# A nanobody interface on a bacterial FeoA-like domain

The target is a bacterial FeoA-like domain-containing protein, from a family associated with ferrous iron transport. Its site combines a helical surface with neighbouring strands and loops, and the binder is a nanobody of 124 residues. All structures and binding outcomes here come from computation rather than experiment.

Target sequence: MMPLSMANQGEPNIIKKVGGKDDVRSFLEKLGFVVGGTVTVISETNGNLIVNVKDSRVAIGKEMANKIMV

Starting nanobody: QVQLQESGGGLVQAGGSLRLSCAASGRTSSTYYMGWFRQAPGKEREFVAAVSRSGGSTYYADSVKGRFTISRDNAKNTVFLQMNSLKPEDTAVYYCAGGVLFPLGGSDDFVAYWGKGTQVTVSS

Folding the sequences together gives this model.
Amino acid sequence: MMPLSMANQGEPNIIKKVGGKDDVRSFLEKLGFVVGGTVTVISETNGNLIVNVKDSRVAIGKEMANKIMV
Amino acid sequence: QVQLQESGGGLVQAGGSLRLSCAASGRTSSTYYMGWFRQAPGKEREFVAAVSRSGGSTYYADSVKGRFTISRDNAKNTVFLQMNSLKPEDTAVYYCAGGVLFPLGGSDDFVAYWGKGTQVTVSS
């Protein structure tokens, strides 16, 4: 189990855990960041990731990506 | 609870410039990304630009690259969109948006907070 910020680019990963406070976690889960969901890191620059989730490209910061374990 | 308030919209001639501002208030820790979408009449709302809290990462739709510049003043919790070389196709309601993540295309369902919008009209 590793944080999303450590995942290899282009490699699909299955989400194993979503941390964070209840309102942030609920928002992430609504958007497809759920246990069993798939996420792929497209790129990372200076602590900001572009990821693909539910066929959408989304910018997410390293601090938040660290709460998503794959 | 974040409130976003846009300003700076208006009427401008093609080739002109405008600067939009968006001030965030409330729980601003929830606006790691701030940015802009726009919606022309009869079209889907589309991504325009976004910037991370640090200002170190900026993202632009292909249609505005080289013409628009997004920037951020964290002391004022304010994001700016400098729009240069405006075209009639840029006419739209511009919405400020924010959240802990930011969609760069596709569905705007990923947007946590929206402003009320400001009209930009570019005449030929």

Numbering is sequential along each chain and follows no antibody scheme. The target's helices contribute Asp23, Phe27, Lys30, Leu31 and Met64, its strands Thr45, Asn48, Ile50, Val53 and Ser56 through Gly61, and its loops Asn46 and Lys54. The binder's CDR1 and CDR2 loops gather around target Asn48, while CDR3 follows the strand at target Arg57 and Ala59 and reaches across to the helices. Each step modifies the current lead, the best design so far.

## The strand around target Ala59

The first step changes binder tyrosine 33 to serine, leucine 101 to valine and phenylalanine 102 to methionine, and is predicted to be strongly affinity-reducing. In the lead, Tyr33 lies over target Ala59, Ile60 and Gly61 and hydrogen-bonds to Asn48 and the strand backbone. Binder Leu101 meets target Phe27, Leu31, Val58 and Ile60, while binder Phe102 pairs backbone to backbone with target Ala59. The variant cannot be placed reliably. Losing the ring at 33 is a plausible cause, though no replacement is isolated.

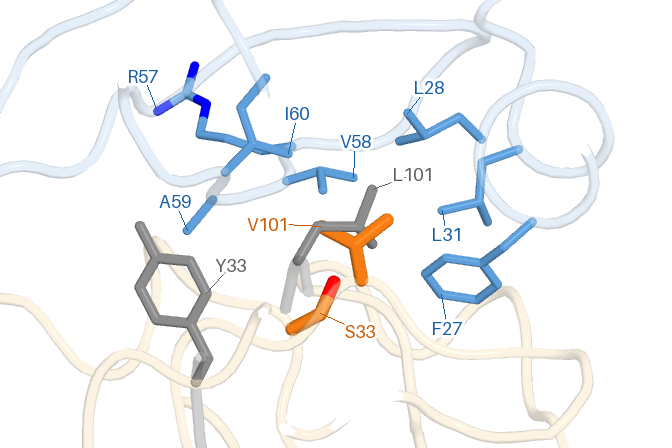
Binder leucine 101 to valine and tyrosine 33 to serine near target Phe27, Leu31 and Ile60, with old side chains gray, new ones orange and target residues blue. Only one of the repeated predictions is pictured each time, with dashes for its possible hydrogen bonds; some don't hold up in repeat predictions, and the text doesn't count them.

If the binder is given arginine 27 to glutamate, leucine 104 to aspartate and serine 107 to aspartate, it is expected to bind far worse. Its Leu104 rests on target Ile50 and Ala59 and shares a backbone hydrogen bond with Arg57, whereas its Arg27 and Ser107 only graze target Asp23 and Ser56. No dependable complex emerges. Aspartate probably suits the nonpolar patch poorly, and glutamate may repel target Asp23.

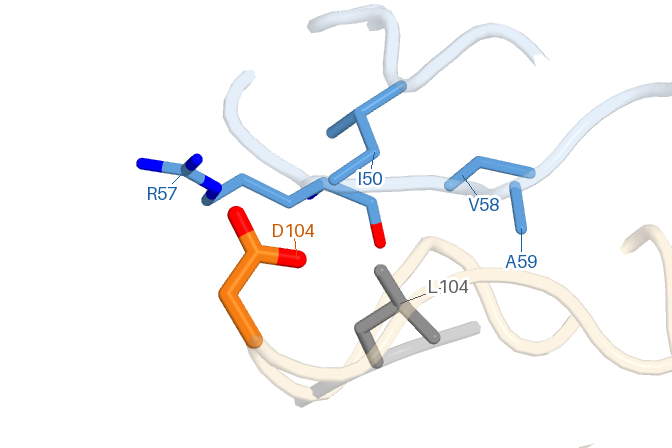
Binder leucine 104 to aspartate, overlaid on the earlier pose, beside target Ile50, Arg57 and Ala59.

Versus the current lead, a binder with leucine 101 to phenylalanine and phenylalanine 102 to asparagine is predicted to bind far worse. Its position on the target is uncertain. A rigid ring at 101 may crowd the space by target Leu31 and Val58. Asparagine could in principle keep the backbone bond to target Ala59, so the old contacts say little about its role.

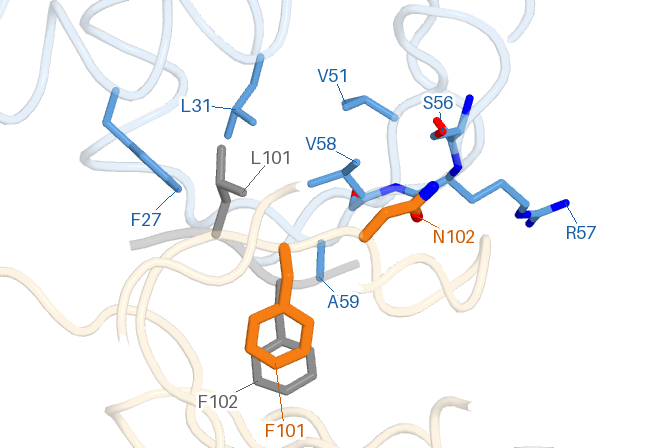
Binder leucine 101 to phenylalanine and phenylalanine 102 to asparagine, overlaid on the earlier pose, near target Phe27, Leu31 and Ala59.

## The surfaces at target Ile50, Leu31 and Asn48

The expected effect of binder tyrosine 59 to histidine, glycine 105 to tyrosine and phenylalanine 110 to leucine is detrimental. In the lead, Tyr59 covers target Ile50 and Ala59, and Phe110 spans target Leu31, Val53, Ser56 and Val58. Binder Gly105 sits at the fringe of target Arg57. The variant has no well-defined placement. Histidine offers less nonpolar surface, and replacing glycine may restrict CDR3.

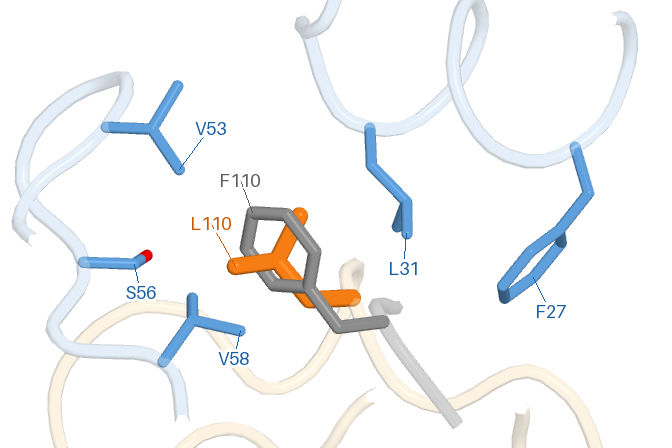
Binder phenylalanine 110 to leucine among target Leu31, Val53, Ser56 and Val58.

Changing binder tyrosine 33 to proline and arginine 53 to glycine is classed by prediction as strongly affinity-reducing. The complex is again unresolved. Binder Arg53 has no persistent target contact, so suspicion falls on proline, which removes the ring over target Ala59 to Gly61 and constrains the backbone. An indirect effect of the glycine remains possible.

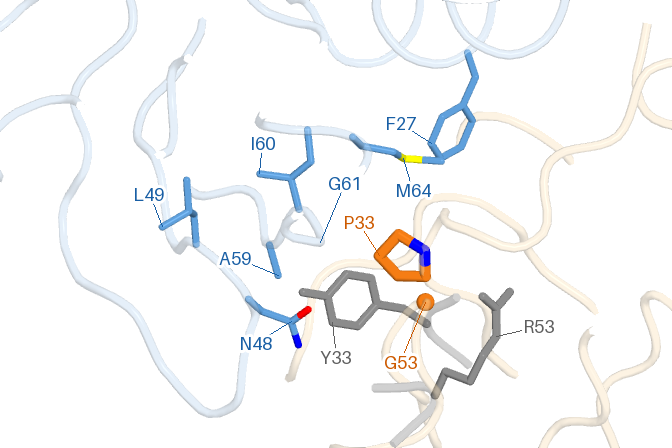
Binder tyrosine 33 to proline and arginine 53 to glycine, with target Asn48, Ala59, Ile60 and Gly61.

Given tyrosine 59 to phenylalanine and leucine 104 to tyrosine, the binder is expected to bind far worse. Both original residues touch target Ile50 and Ala59, and the variant finds no convincing arrangement. One replacement merely removes a hydroxyl, while the other adds a large ring that may overfill this shared surface.

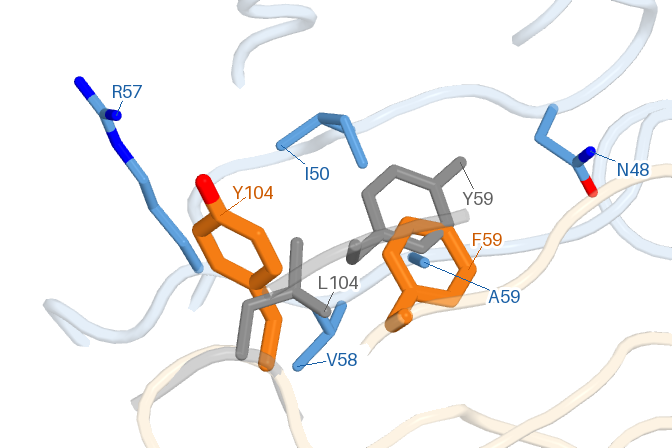
Binder leucine 104 to tyrosine and tyrosine 59 to phenylalanine around target Ile50, Arg57 and Ala59.

Against the current lead, binder tyrosine 33 to phenylalanine with serine 57 to threonine is predicted to bind better. Binder Phe33 gives up the hydrogen bonds of tyrosine but still covers target Ala59, Ile60 and Gly61, and now leans on Asn48. Binder Thr57 keeps its hydrogen bond to target Asn48 and reaches Thr45, while binder Tyr32 adds packing against target Asn48. The ring at 33 thus seems more important than its hydroxyl. Both replacements are carried forward.

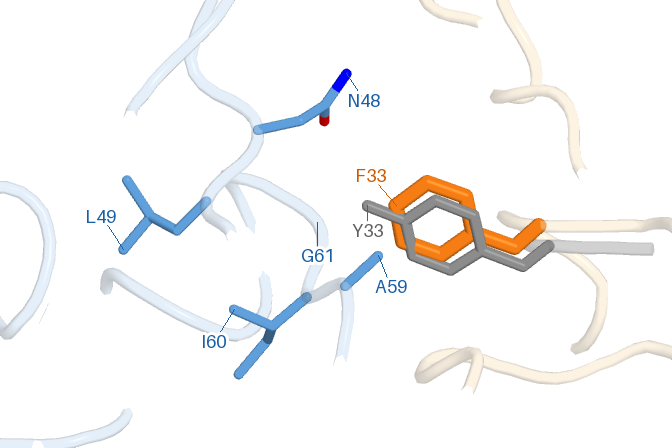
Binder tyrosine 33 to phenylalanine against target Asn48, Ala59, Ile60 and Gly61.

For binder tyrosine 59 to phenylalanine with proline 103 to serine, the predicted effect is strongly detrimental. The variant has no trustworthy placement. Binder Pro103 only skims target Arg57 and Val58, but may stiffen CDR3 between its backbone bonds to the strand. Phenylalanine at 59, over target Ile50, has also appeared in an earlier setback, so either replacement could be responsible.

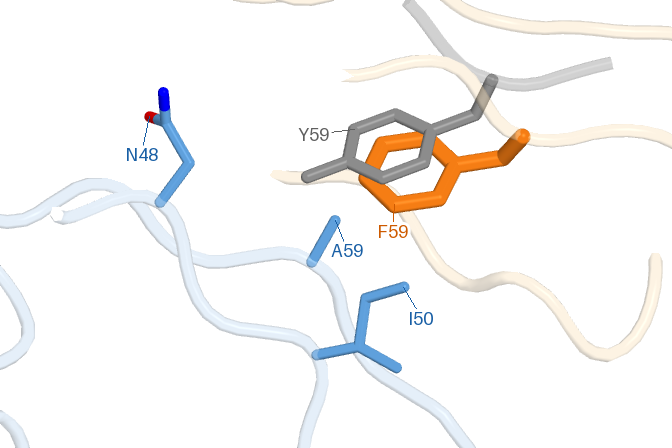
Binder tyrosine 59 to phenylalanine beside target Asn48, Ile50 and Ala59.

## The helical face and the adjoining strand

The ninth step, binder valine 100 to isoleucine and phenylalanine 110 to methionine, is predicted to be roughly affinity-neutral. Binder Ile100 settles against target Phe27 and Met64, where valine makes only light contacts in this lead. Binder Met110 keeps target Leu31 and Val58 but releases target Phe33, Val53 and Ser56, and binder Leu101 loses target Leu28. Gains and losses may cancel, and the lead is unchanged.

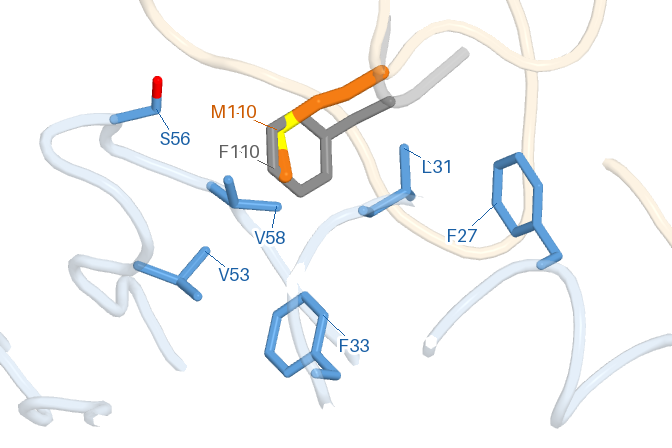
Binder phenylalanine 110 to methionine near target Leu31, Phe33, Val53 and Val58.

If the binder receives phenylalanine 33 to isoleucine and phenylalanine 102 to lysine, it is predicted to bind far worse. No reliable complex is obtained. Isoleucine is nonpolar, but its branched shape may not reproduce a flat ring over target Ala59 to Gly61. Lysine also introduces charge where CDR3 pairs with the strand.

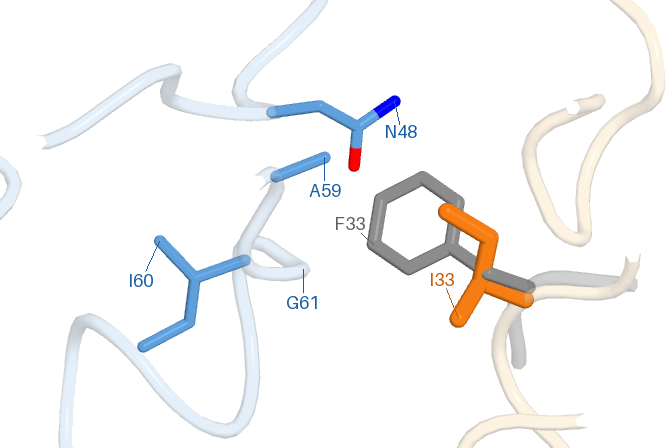
Binder phenylalanine 33 to isoleucine, overlaid on the earlier pose, by target Asn48, Ala59, Ile60 and Gly61.

Versus the lead, binder threonine 57 to serine, valine 100 to isoleucine and leucine 101 to asparagine are together predicted to bind far worse. The variant's placement is uncertain. Serine at 57 and isoleucine at 100 have each occurred in well-defined complexes, which points tentatively to Asn101. Its amide would face nonpolar target Leu28, Val58 and Ile60, where burying a polar group is likely to be costly.

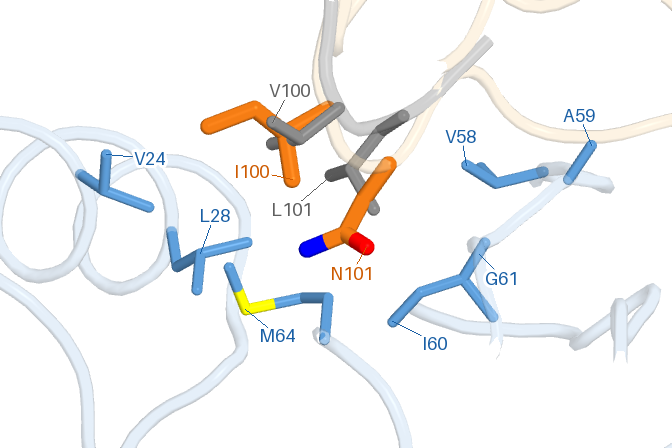
Binder leucine 101 to asparagine and valine 100 to isoleucine, overlaid on the earlier pose, near target Leu28, Val58, Ile60 and Met64.

The computed effect of binder tyrosine 32 to lysine, serine 52 to lysine and phenylalanine 110 to histidine is strongly detrimental. In the lead, Tyr32 hydrogen-bonds to target Asn48 and touches Gly61, and binder Ser52 brushes the same asparagine. The variant cannot be positioned with confidence. Adjacent positive charges may be unwelcome here, and histidine is probably too polar for target Leu31 and Val58.

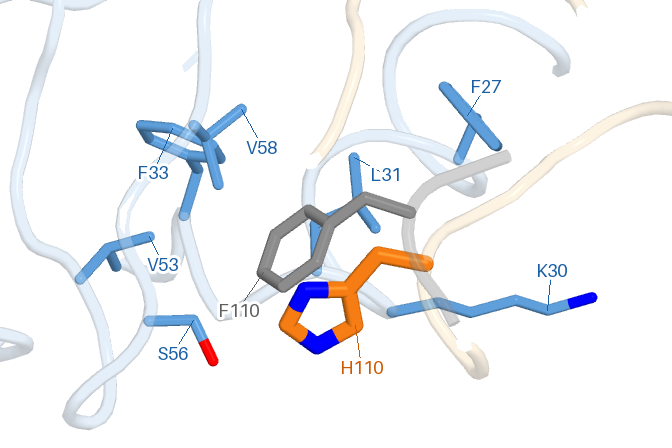
Binder phenylalanine 110 to histidine among target Leu31, Phe33, Val53 and Val58.

Binder phenylalanine 102 to leucine with phenylalanine 110 to tyrosine is predicted to be affinity-reducing. Binder Leu102 preserves the backbone bond to target Ala59, but binder Tyr110 retains only target Leu31, losing Phe33, Val53, Ser56 and Val58. The added hydroxyl may keep the ring from seating in this largely nonpolar patch, although a cost at 102 cannot be excluded.

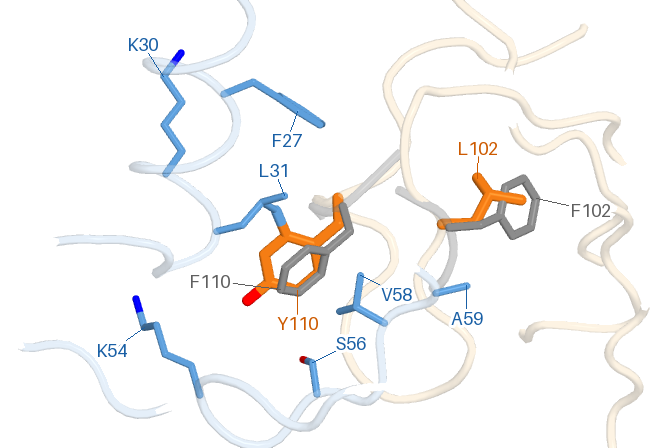
Binder phenylalanine 110 to tyrosine and phenylalanine 102 to leucine near target Leu31, Ser56, Val58 and Ala59.

## Target Ser56, Arg57 and Met64

With leucine 104 to isoleucine, serine 107 to asparagine and phenylalanine 110 to methionine, the binder is predicted to bind better. Its Ile104 loses target Ala59 but keeps Ile50 and the backbone bond to Arg57. Binder Asn107 hydrogen-bonds to target Ser56, and binder Gly105 gains a backbone bond to target Arg57. Binder Met110 again meets only target Leu31 and Val58. Elsewhere, binder Thr57 gains packing with target Asn48, and binder Leu101 loses target Leu28. Fuller hydrogen bonding along the strand may explain the gain, and all three replacements enter the lead.

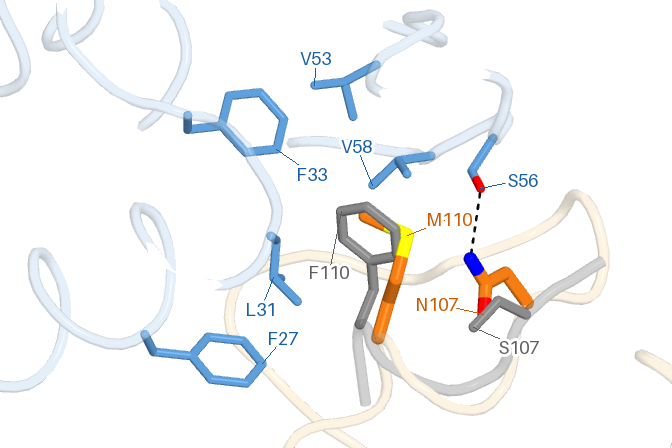
Binder phenylalanine 110 to methionine and serine 107 to asparagine near target Leu31, Ser56 and Val58.

Relative to this lead, binder glycine 56 to histidine, valine 100 to glutamine and phenylalanine 102 to histidine are predicted to bind far worse. Binder Gln100 still touches target Met64, and binder His102 still pairs with target Ala59. However, binder His56 loses glycine's backbone hydrogen bond to target Asn46. The bond from binder Gly105 to target Arg57 also disappears, as does a salt bridge from binder Arg27 to target Asp23. These scattered losses suggest a broader disturbance of the fit.

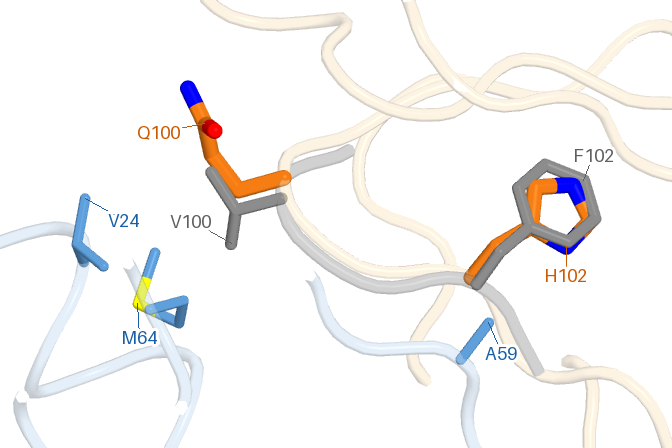
Binder phenylalanine 102 to histidine and valine 100 to glutamine with target Val24, Ala59 and Met64.

## Target Asn48 and Phe27

The expected effect of binder serine 52 to glutamate, tyrosine 59 to tryptophan and leucine 101 to glycine is beneficial. Binder Glu52 now rests against target Asn48, and binder Trp59 extends across target Asn48, Ile50 and Ala59. Binder Gly101 surrenders leucine's packing with target Leu31, Phe33, Val58 and Ile60, yet binder Met110 gains target Ser56 and binder Tyr113 gains target Phe27. Binder Gly56 and Thr57 lose their links to target Asn46 and Asn48, respectively. The larger ring and a more flexible CDR3 may outweigh these losses, though their contributions are inseparable. All three replacements are kept.

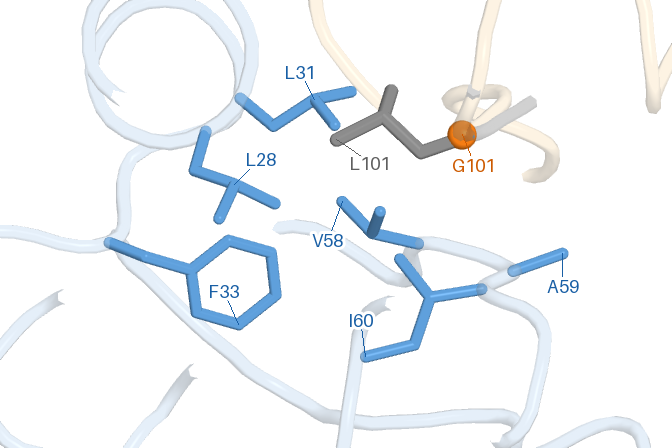
Binder leucine 101 to glycine beside target Leu31, Phe33, Val58 and Ile60.

Binder arginine 27 to aspartate, valine 100 to phenylalanine and phenylalanine 102 to isoleucine are together predicted to be affinity-reducing. Binder Phe100 adds target Val24 to its contacts with Phe27 and Met64, and binder Ile102 keeps the bond to target Ala59. Binder Asn107 gains a backbone hydrogen bond to target Ser56. The charge reversal at 27, however, removes the salt bridge to target Asp23, which may outweigh these additions.

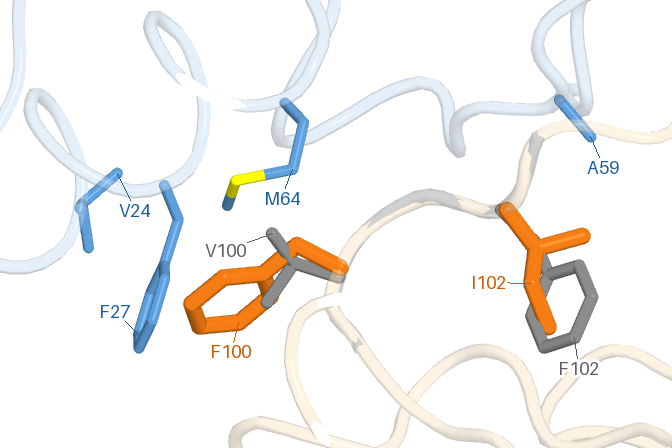
Binder valine 100 to phenylalanine and phenylalanine 102 to isoleucine near target Val24, Phe27, Ala59 and Met64.

If given tyrosine 32 to threonine, phenylalanine 102 to serine and tyrosine 113 to arginine, the binder is expected to bind far worse. No credible arrangement emerges. Threonine may be too short to keep the hydrogen bond to target Asn48, arginine replaces a ring lying against target Phe27, and serine may alter the loop where it pairs with target Ala59.

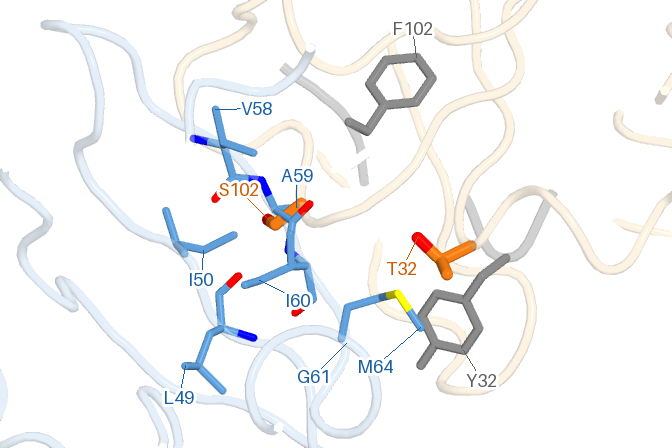
Binder phenylalanine 102 to serine and tyrosine 32 to threonine, overlaid on the earlier pose, near target Ala59, Ile60 and Gly61.

## The interface as a whole

The best design comes from step sixteen and is predicted to bind far better than the start, with a confidently modelled interface. It carries Phe33, Glu52, Thr57, Trp59, Gly101, Ile104, Asn107 and Met110.

Final nanobody: QVQLQESGGGLVQAGGSLRLSCAASGRTSSTYFMGWFRQAPGKEREFVAAVERSGGTTWYADSVKGRFTISRDNAKNTVFLQMNSLKPEDTAVYYCAGGVGFPIGGNDDMVAYWGKGTQVTVSS

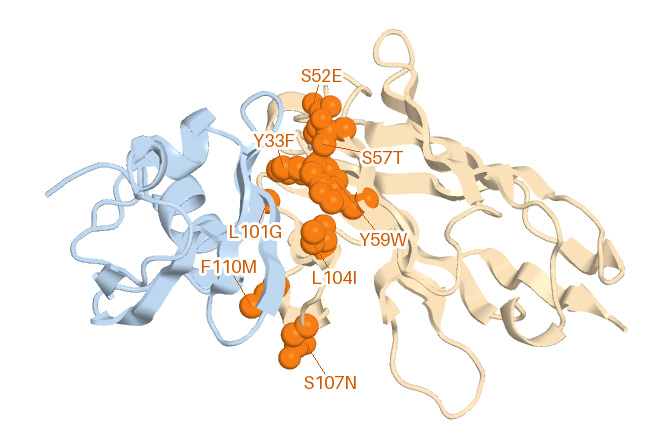
The final complex, with the target pale blue, the binder pale orange and side chains that differ from the start as orange spheres.

The predictions favor a CDR3 whose backbone pairs with target Ala59 and Arg57 through binder positions 102, 104 and 105. Beside this strand they favor an aromatic ring at binder 33, aliphatic isoleucine or leucine at 104, and tryptophan at 59 over target Ile50. Target Asn48 is met by a hydrogen bond from binder Tyr32 and by contact with binder Glu52 and Trp59. On the helical side, binder Val100, Ala112 and Tyr113 cover target Phe27, binder methionine or phenylalanine at 110 suits target Leu31, and binder Arg27 complements target Asp23. Binder position 101 can do without a side chain, at least alongside Glu52 and Trp59.

The predictions disfavor acidic residues at binder 27 and 104, polar groups at 101 and 110, and loss of the rings at 32 and 33. Binder Phe102 is also worth retaining: every variant that replaces it fares worse, although its backbone contact does not explain why. Because all replacements are made in combination, these preferences remain inferences about individual positions.